# Editing an antibody against a DUF1653 protein

The target is a bacterial DUF1653 domain-containing protein: MLKAGTYQHFKGNLYQVLHLARHSETEEYLVVYHPQANPTDIWVRPLSMFDETITREGKTFKRFTFIE

The starting antibody Fv, numbered sequentially along each chain: VH: QVKLQQSGAEFVKAGASVKLSCKTSGYTFTDLAIHWVKQSPGQGLEWIGEIDPETGEINYNQKFKGKATLTVDKSSSTAYMHLNSLTSEDSAVYYCTSFPNQIWSWGQGTTVTVSS VL: DIELTQSPLSLPVSLGDQASISCTSSQSLSPKILLYLLHWYLQKPGQSPKLLIYTGSKRLSGVPDRFSGSGSGTDFTLKISRVEAADLGIYFCSQLLNGTLTFGGGTKLEIK

Backbone model:
Amino acid sequence: MLKAGTYQHFKGNLYQVLHLARHSETEEYLVVYHPQANPTDIWVRPLSMFDETITREGKTFKRFTFIE
Amino acid sequence: QVKLQQSGAEFVKAGASVKLSCKTSGYTFTDLAIHWVKQSPGQGLEWIGEIDPETGEINYNQKFKGKATLTVDKSSSTAYMHLNSLTSEDSAVYYCTSFPNQIWSWGQGTTVTVSS
Amino acid sequence: DIELTQSPLSLPVSLGDQASISCTSSQSLSPKILLYLLHWYLQKPGQSPKLLIYTGSKRLSGVPDRFSGSGSGTDFTLKISRVEAADLGIYFCSQLLNGTLTFGGGTKLEIK
Repeated sequence: MLKAGTYQHFKGNLYQVLHLARHSETEEYLVVYHPQANPTDIWVRPLSMFDETITREGKTFKRFTFIE
Repeated sequence: QVKLQQSGAEFVKAGASVKLSCKTSGYTFTDLAIHWVKQSPGQGLEWIGEIDPETGEINYNQKFKGKATLTVDKSSSTAYMHLNSLTSEDSAVYYCTSFPNQIWSWGQGTTVTVSS
Repeated sequence: DIELTQSPLSLPVSLGDQASISCTSSQSLSPKILLYLLHWYLQKPGQSPKLLIYTGSKRLSGVPDRFSGSGSGTDFTLKISRVEAADLGIYFCSQLLNGTLTFGGGTKLEIK
């Protein structure tokens, strides 16, 4: 289960995850979040794209890393 | 292995311009912002600005707006900083830096010496 | 604007001493987030800054375990348990927040 809270994108910017929502038509899970610096700028992203693992030079890391 | 390789020392007259380069390797160039930092003799580190190589978006320290212009060349994985209208106060070591995998790597620095 | 205030500006020590260097952030984010964003560097004369501690407490590969980073509130500390000659130089703290990279004013670790 994805935790609500503060995440860092691998490019360095901070985001606040508010909710995990389910699309009423497709039943796909969507992450509801905003940039830490701009709380009114609400975005959604499919959970699989938010929780994506990135591989660079044989090492793996998360696109978004939970902080707290 | 991540590397940021900067161009060589510049010895220039006041009023001239210089263009400094920062060639990166060992990570995907467009993943991370390139930051530029100034260090004057006997002084601390001053952030000049950052450029996102993917979008071209720039965030300048207000102090350096009009002095510095940041650009990138994706095809060569190289970031550039242009400094215009040089004065003795621009004499400093200039660094580029970026943070692949949360680990900050720095170029070796480029010394700019401005003579009257 | 983000400010990082370092203290002391100069820290004279004898080899083998413990050393403690402080950095205070002006930001009001939670202490855990502020610590995660905090990095420590050592700069020796004629060299670029070298990363020692990233994300507040993780040592870069090759950094001895006598270096440790921690935080309490908006105050962050770099500790060196037994100072060696190789540790002398100027220490900087740094944070990246909202695209802005901020540095502390530096702490010179030097021999008494």

Nothing here is measured: all structures and effects on binding are computed predictions.

## The first and third CDR loops

Q: What happens when the starting design takes heavy A33V and light L97V?

A: Computed binding goes up sharply, and this design becomes the parent. Heavy Ala33 has no steady contact, whereas the larger valine reaches target Lys11. Light position 97 gives up its contact with target Leu14. Hydrogen bonds also appear from the heavy Thr30 backbone to target Lys11 and from light Asn98 to target Gln36. Neither edit can be credited alone.

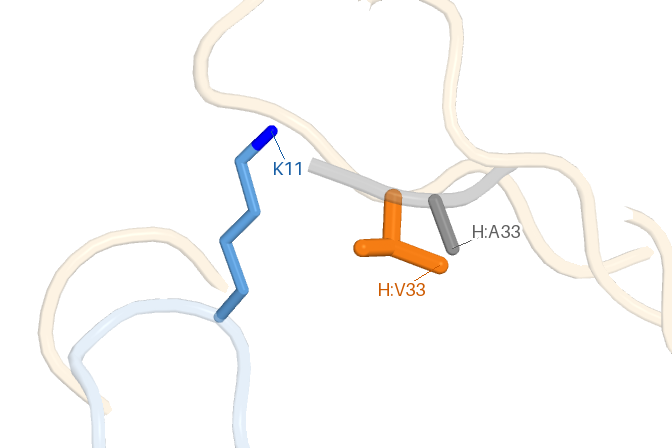
Heavy A33V beside target Lys11, with the old side chain gray, the new one orange and target residues blue. These views use one predicted model apiece and draw its polar contacts as dashes; some don't hold up in repeat predictions, and the text doesn't count them.

Q: How does the parent fare with heavy G26H and light I33K?

A: It falls far behind in the prediction, so both edits are dropped. Heavy Gly26 hydrogen-bonds through its backbone to target Lys59, while histidine only grazes target Glu57. Light Lys33 keeps isoleucine's contacts with target Thr6 and Glu68 and adds a hydrogen bond to Thr6, but the light Asn98 bond to target Gln36 disappears.

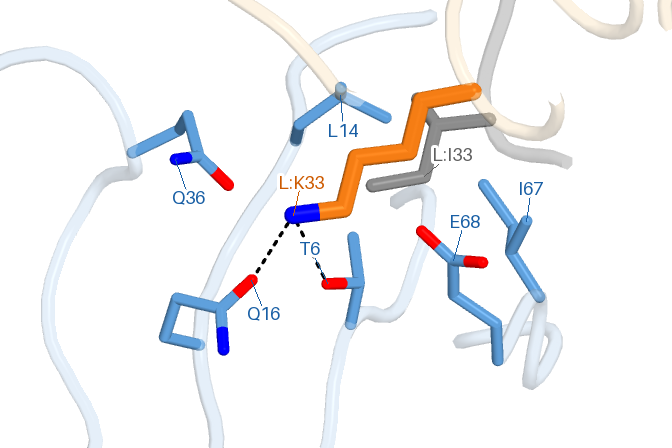
Light I33K among target Thr6, Leu14, Ile67 and Glu68.

Q: What about heavy Q102L with light I33L?

A: The pair is expected to hurt badly and is discarded. Leucine's side chain cannot make heavy Gln102's hydrogen bond to target Gln8. Light Leu33 still touches target Thr6 but trades Glu68 for Leu14 and Ile67, while its CDR-L1 neighbours Leu29, Lys32 and Tyr36 each lose a contact.

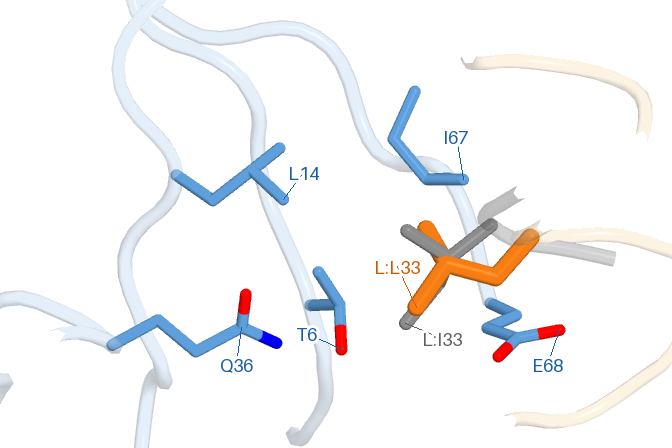
Light I33L near target Thr6, Leu14, Ile67 and Glu68.

Q: Does light K32R, in CDR-L1, make a difference?

A: Computed binding is about level, and lysine stays. Both long, positive side chains lie against target Glu68. Arginine adds a hydrogen bond to the backbone of target Ile67, without evident benefit.

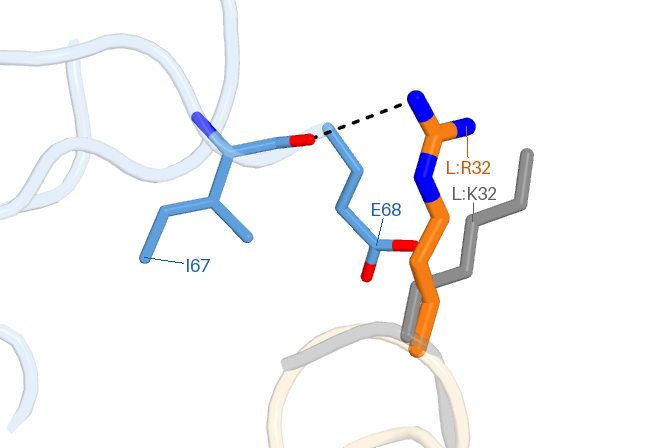
Light K32R beside target Ile67 and Glu68.

## The heavy CDR-H1 and CDR-H2 loops, with CDR-L1

Q: What follows from heavy D52L and light I33F?

A: Computed binding drops steeply, and the parent stands. In the parent, heavy Asp52 forms a salt bridge with target Lys11, and light Ile33 rests on target Thr6 and Glu68. The variant cannot be placed reliably, so the lost charge and the bulkier ring are only possible causes.

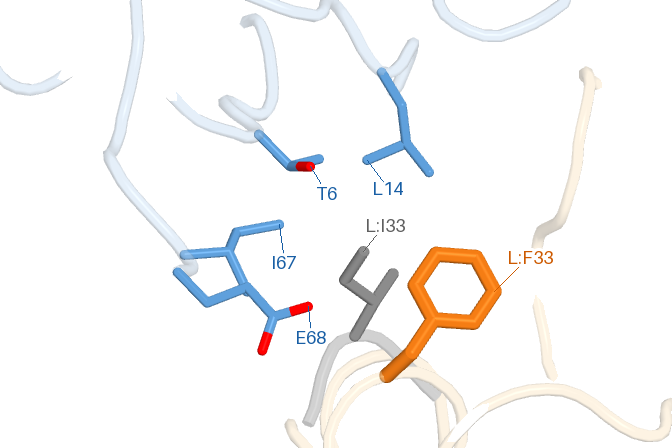
Light I33F near target Thr6, Leu14, Ile67 and Glu68, with the variant overlaid on the parent's pose.

Q: How does heavy Y27R, in CDR-H1, compare?

A: It comes out roughly even in the prediction and is not kept. Tyrosine's backbone hydrogen bond to target Glu57 goes, and arginine merely brushes target Glu57 and Phe61. A nearby opposite charge does not guarantee a salt bridge.

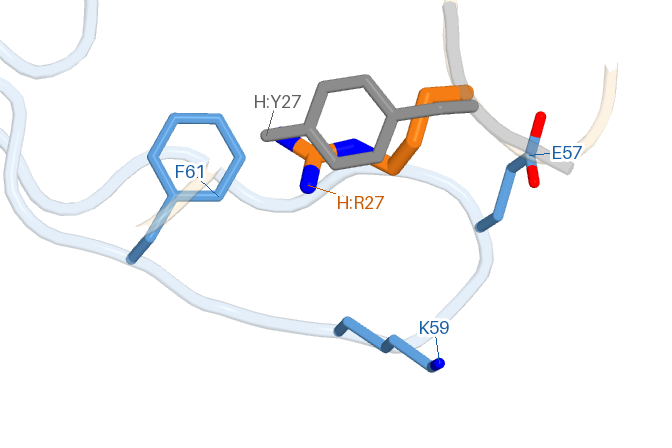
Heavy Y27R near target Glu57, Lys59 and Phe61.

Q: And if heavy Y27R comes with light S30R?

A: Again computed binding hardly moves, so the parent remains. Heavy Arg27 makes the same faint contacts. Light Arg30 replaces serine's hydrogen bond to target Glu68 with packing and a salt bridge, perhaps an even trade once the cost of restraining a flexible side chain is paid.

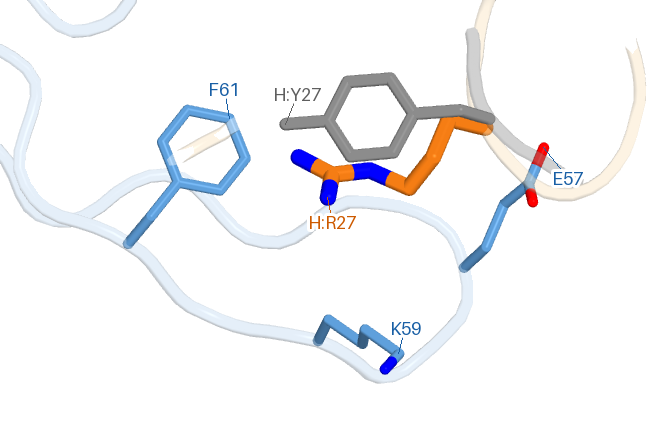
Heavy Y27R, from the paired design, near target Glu57, Lys59 and Phe61.

Q: What do heavy G26T and heavy D52G do together?

A: They are expected to hurt, and neither is kept. Threonine, like histidine earlier, loses the backbone bond to target Lys59 and scarcely reaches target Glu57, suggesting that this turn relies on glycine's flexibility. Heavy Gly52 has no side chain to pair with target Lys11.

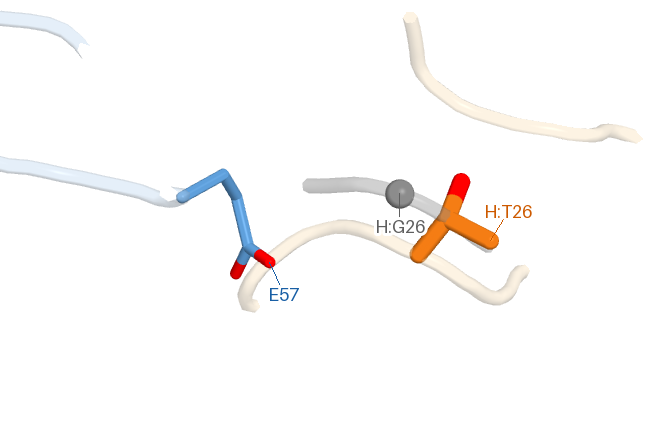
Heavy G26T near target Glu57.

Q: Where do heavy V33W and heavy D52E leave the design?

A: Far behind the parent in the prediction, so they are set aside. The parent's heavy Val33 and Asp52 both press on target Lys11. Enlarging both may crowd that lysine, though the variant's placement is too uncertain to show it.

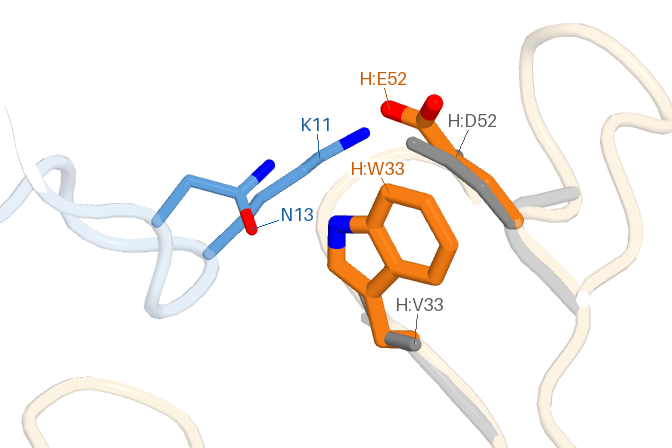
Heavy V33W and D52E near target Lys11 and Asn13, with the variant overlaid on the parent's pose.

Q: What does heavy D52E do alone?

A: Computed binding goes down, and aspartate stays. Glutamate keeps the salt bridge to target Lys11 but no longer packs against it, and light Asn98 loses its bond to target Gln36. With charge unchanged, side-chain length seems to matter.

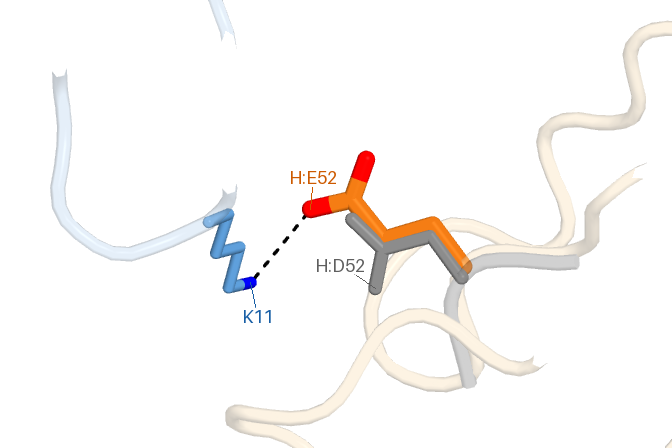
Heavy D52E beside target Lys11.

## The CDR-H3 loop and its neighbours

Q: How do heavy E54D and heavy N101Y fare?

A: The prediction is close to a tie, and the parent is retained. The shorter heavy Asp54 loses glutamate's salt bridge to target Lys11. Heavy Tyr101 keeps asparagine's contact with target Phe61 and adds packing and a backbone hydrogen bond at target Lys62, while heavy Asp31 stops packing on target Arg56. Gains and losses may cancel.

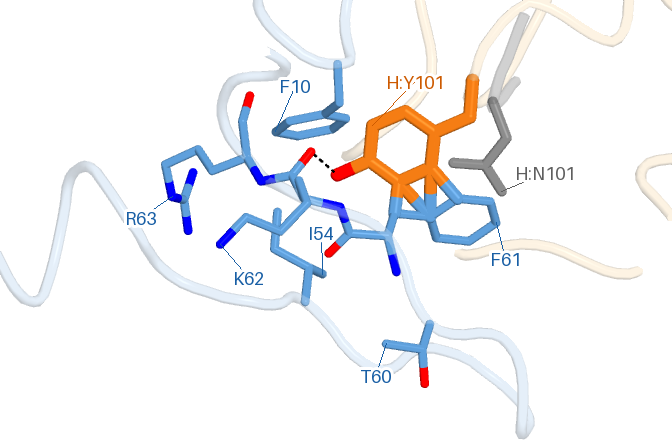
Heavy N101Y near target Phe10, Phe61 and Lys62.

Q: What comes of heavy V33L with heavy Q102R?

A: This design comes out behind in the prediction and is dropped. Heavy Leu33 still contacts target Lys11, but heavy Phe99 loses that contact and gains one with target Gln8. Heavy Arg102 only skims target Gln8 and Thr65, forfeiting glutamine's hydrogen bond, and the light Asn98 bond to target Gln36 also goes.

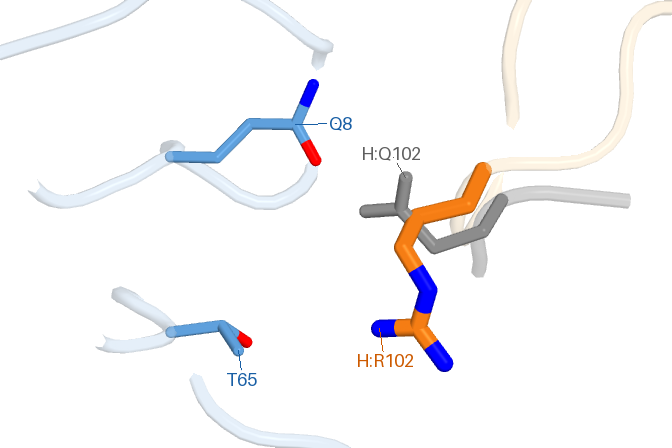
Heavy Q102R near target Gln8 and Thr65.

Q: What about heavy Q102N and light Y36W?

A: Together they are expected to help, and this becomes the parent. Unlike leucine or arginine, heavy Asn102 preserves the hydrogen bond to target Gln8. Where light Tyr36 rests on target Gln8 and Ile67, tryptophan hydrogen-bonds to Gln8 and spreads its broader ring over Thr65 and Ile67. Light Lys32 also gains a bond to the target Ile67 backbone, though heavy Asn101 leaves target Phe61. The two edits' shares cannot be separated.

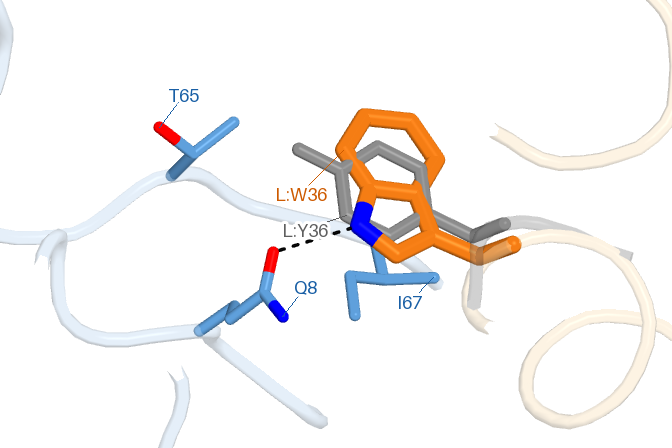
Light Y36W against target Gln8, Thr65 and Ile67.

Q: What does heavy P100L, in CDR-H3, change?

A: Computed binding goes up, and the edit is carried forward. Proline makes no steady contact, whereas leucine settles against target Phe10, Lys59 and Phe61, probably burying nonpolar surface on the two rings. Heavy Tyr27 and Thr28 gain contacts with target Glu57, while light Leu29 loses target Gln36.

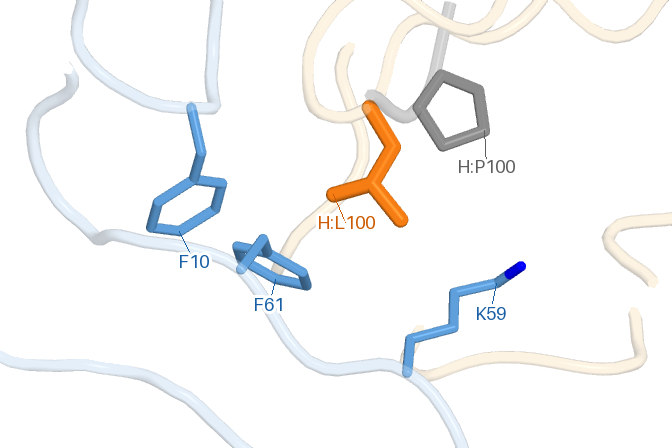
Heavy P100L against target Phe10, Lys59 and Phe61.

Q: How does the parent respond to heavy F99R and light N98Y?

A: Computed binding goes down heavily, so neither edit stays. Heavy Arg99 hydrogen-bonds to the backbone of target Phe10 and Lys11 but loses phenylalanine's packing on Lys11, and heavy Leu100 and Asn101 lose contacts with target Phe10. Light Tyr98 lies against target Gln36 and Ala37, giving up asparagine's hydrogen bonds to Gln36 and the target Leu14 backbone. Either edit could be responsible.

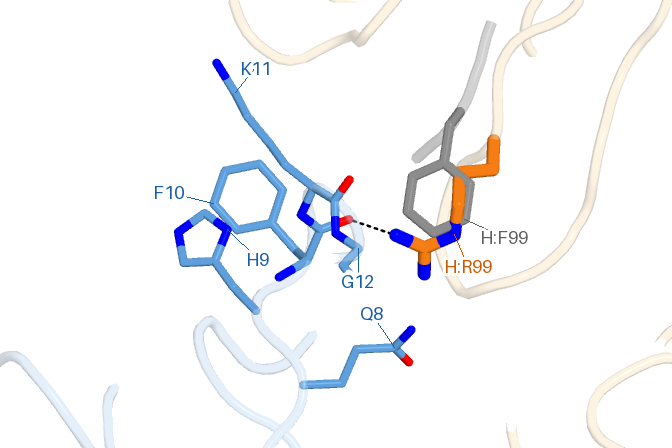
Heavy F99R near target Phe10, Lys11 and Gly12.

## The whole interface

The best design carries heavy A33V, P100L and Q102N with light Y36W and L97V. It comes out far ahead of the start in the prediction, with a confidently modelled interface.

Its sequence: VH: QVKLQQSGAEFVKAGASVKLSCKTSGYTFTDLVIHWVKQSPGQGLEWIGEIDPETGEINYNQKFKGKATLTVDKSSSTAYMHLNSLTSEDSAVYYCTSFLNNIWSWGQGTTVTVSS VL: DIELTQSPLSLPVSLGDQASISCTSSQSLSPKILLWLLHWYLQKPGQSPKLLIYTGSKRLSGVPDRFSGSGSGTDFTLKISRVEAADLGIYFCSQLVNGTLTFGGGTKLEIK

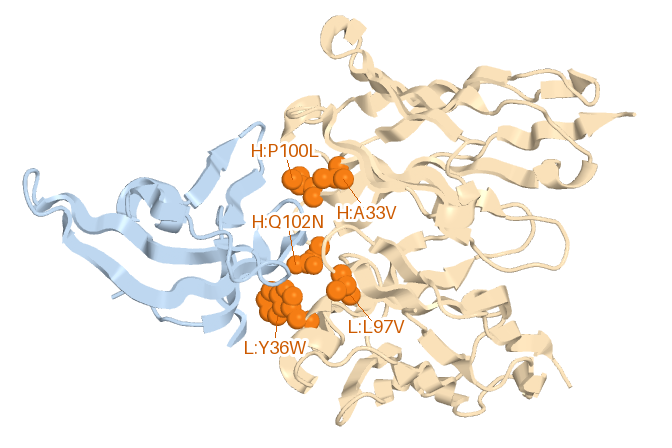
The final complex, target pale blue and binder pale orange, with side chains that differ from the start as orange spheres.

The predictions favor surrounding target Lys11 with compact heavy Val33, aromatic Phe99 and the acids Asp52 and Glu54. Target Phe10 and Phe61 suit a hydrophobic side chain, heavy Leu100, while heavy Asp31 pairs with target Arg56. Target Gln8 takes hydrogen bonds from the amide of heavy Asn102 and the ring of light Trp36, which also covers target Thr65 and Ile67. Light Ile33 rests on target Thr6 and Glu68, and light Asn98 hydrogen-bonds to target Leu14 and Gln36.

The predictions disfavor lengthening heavy Asp52. On the weaker evidence of paired edits, they also argue against removing its charge, enlarging heavy Val33, losing the heavy 102 amide, or replacing heavy Gly26, heavy Phe99, light Ile33 or light Asn98. Arginines near target Glu57 and Glu68 bring no clear computed gain.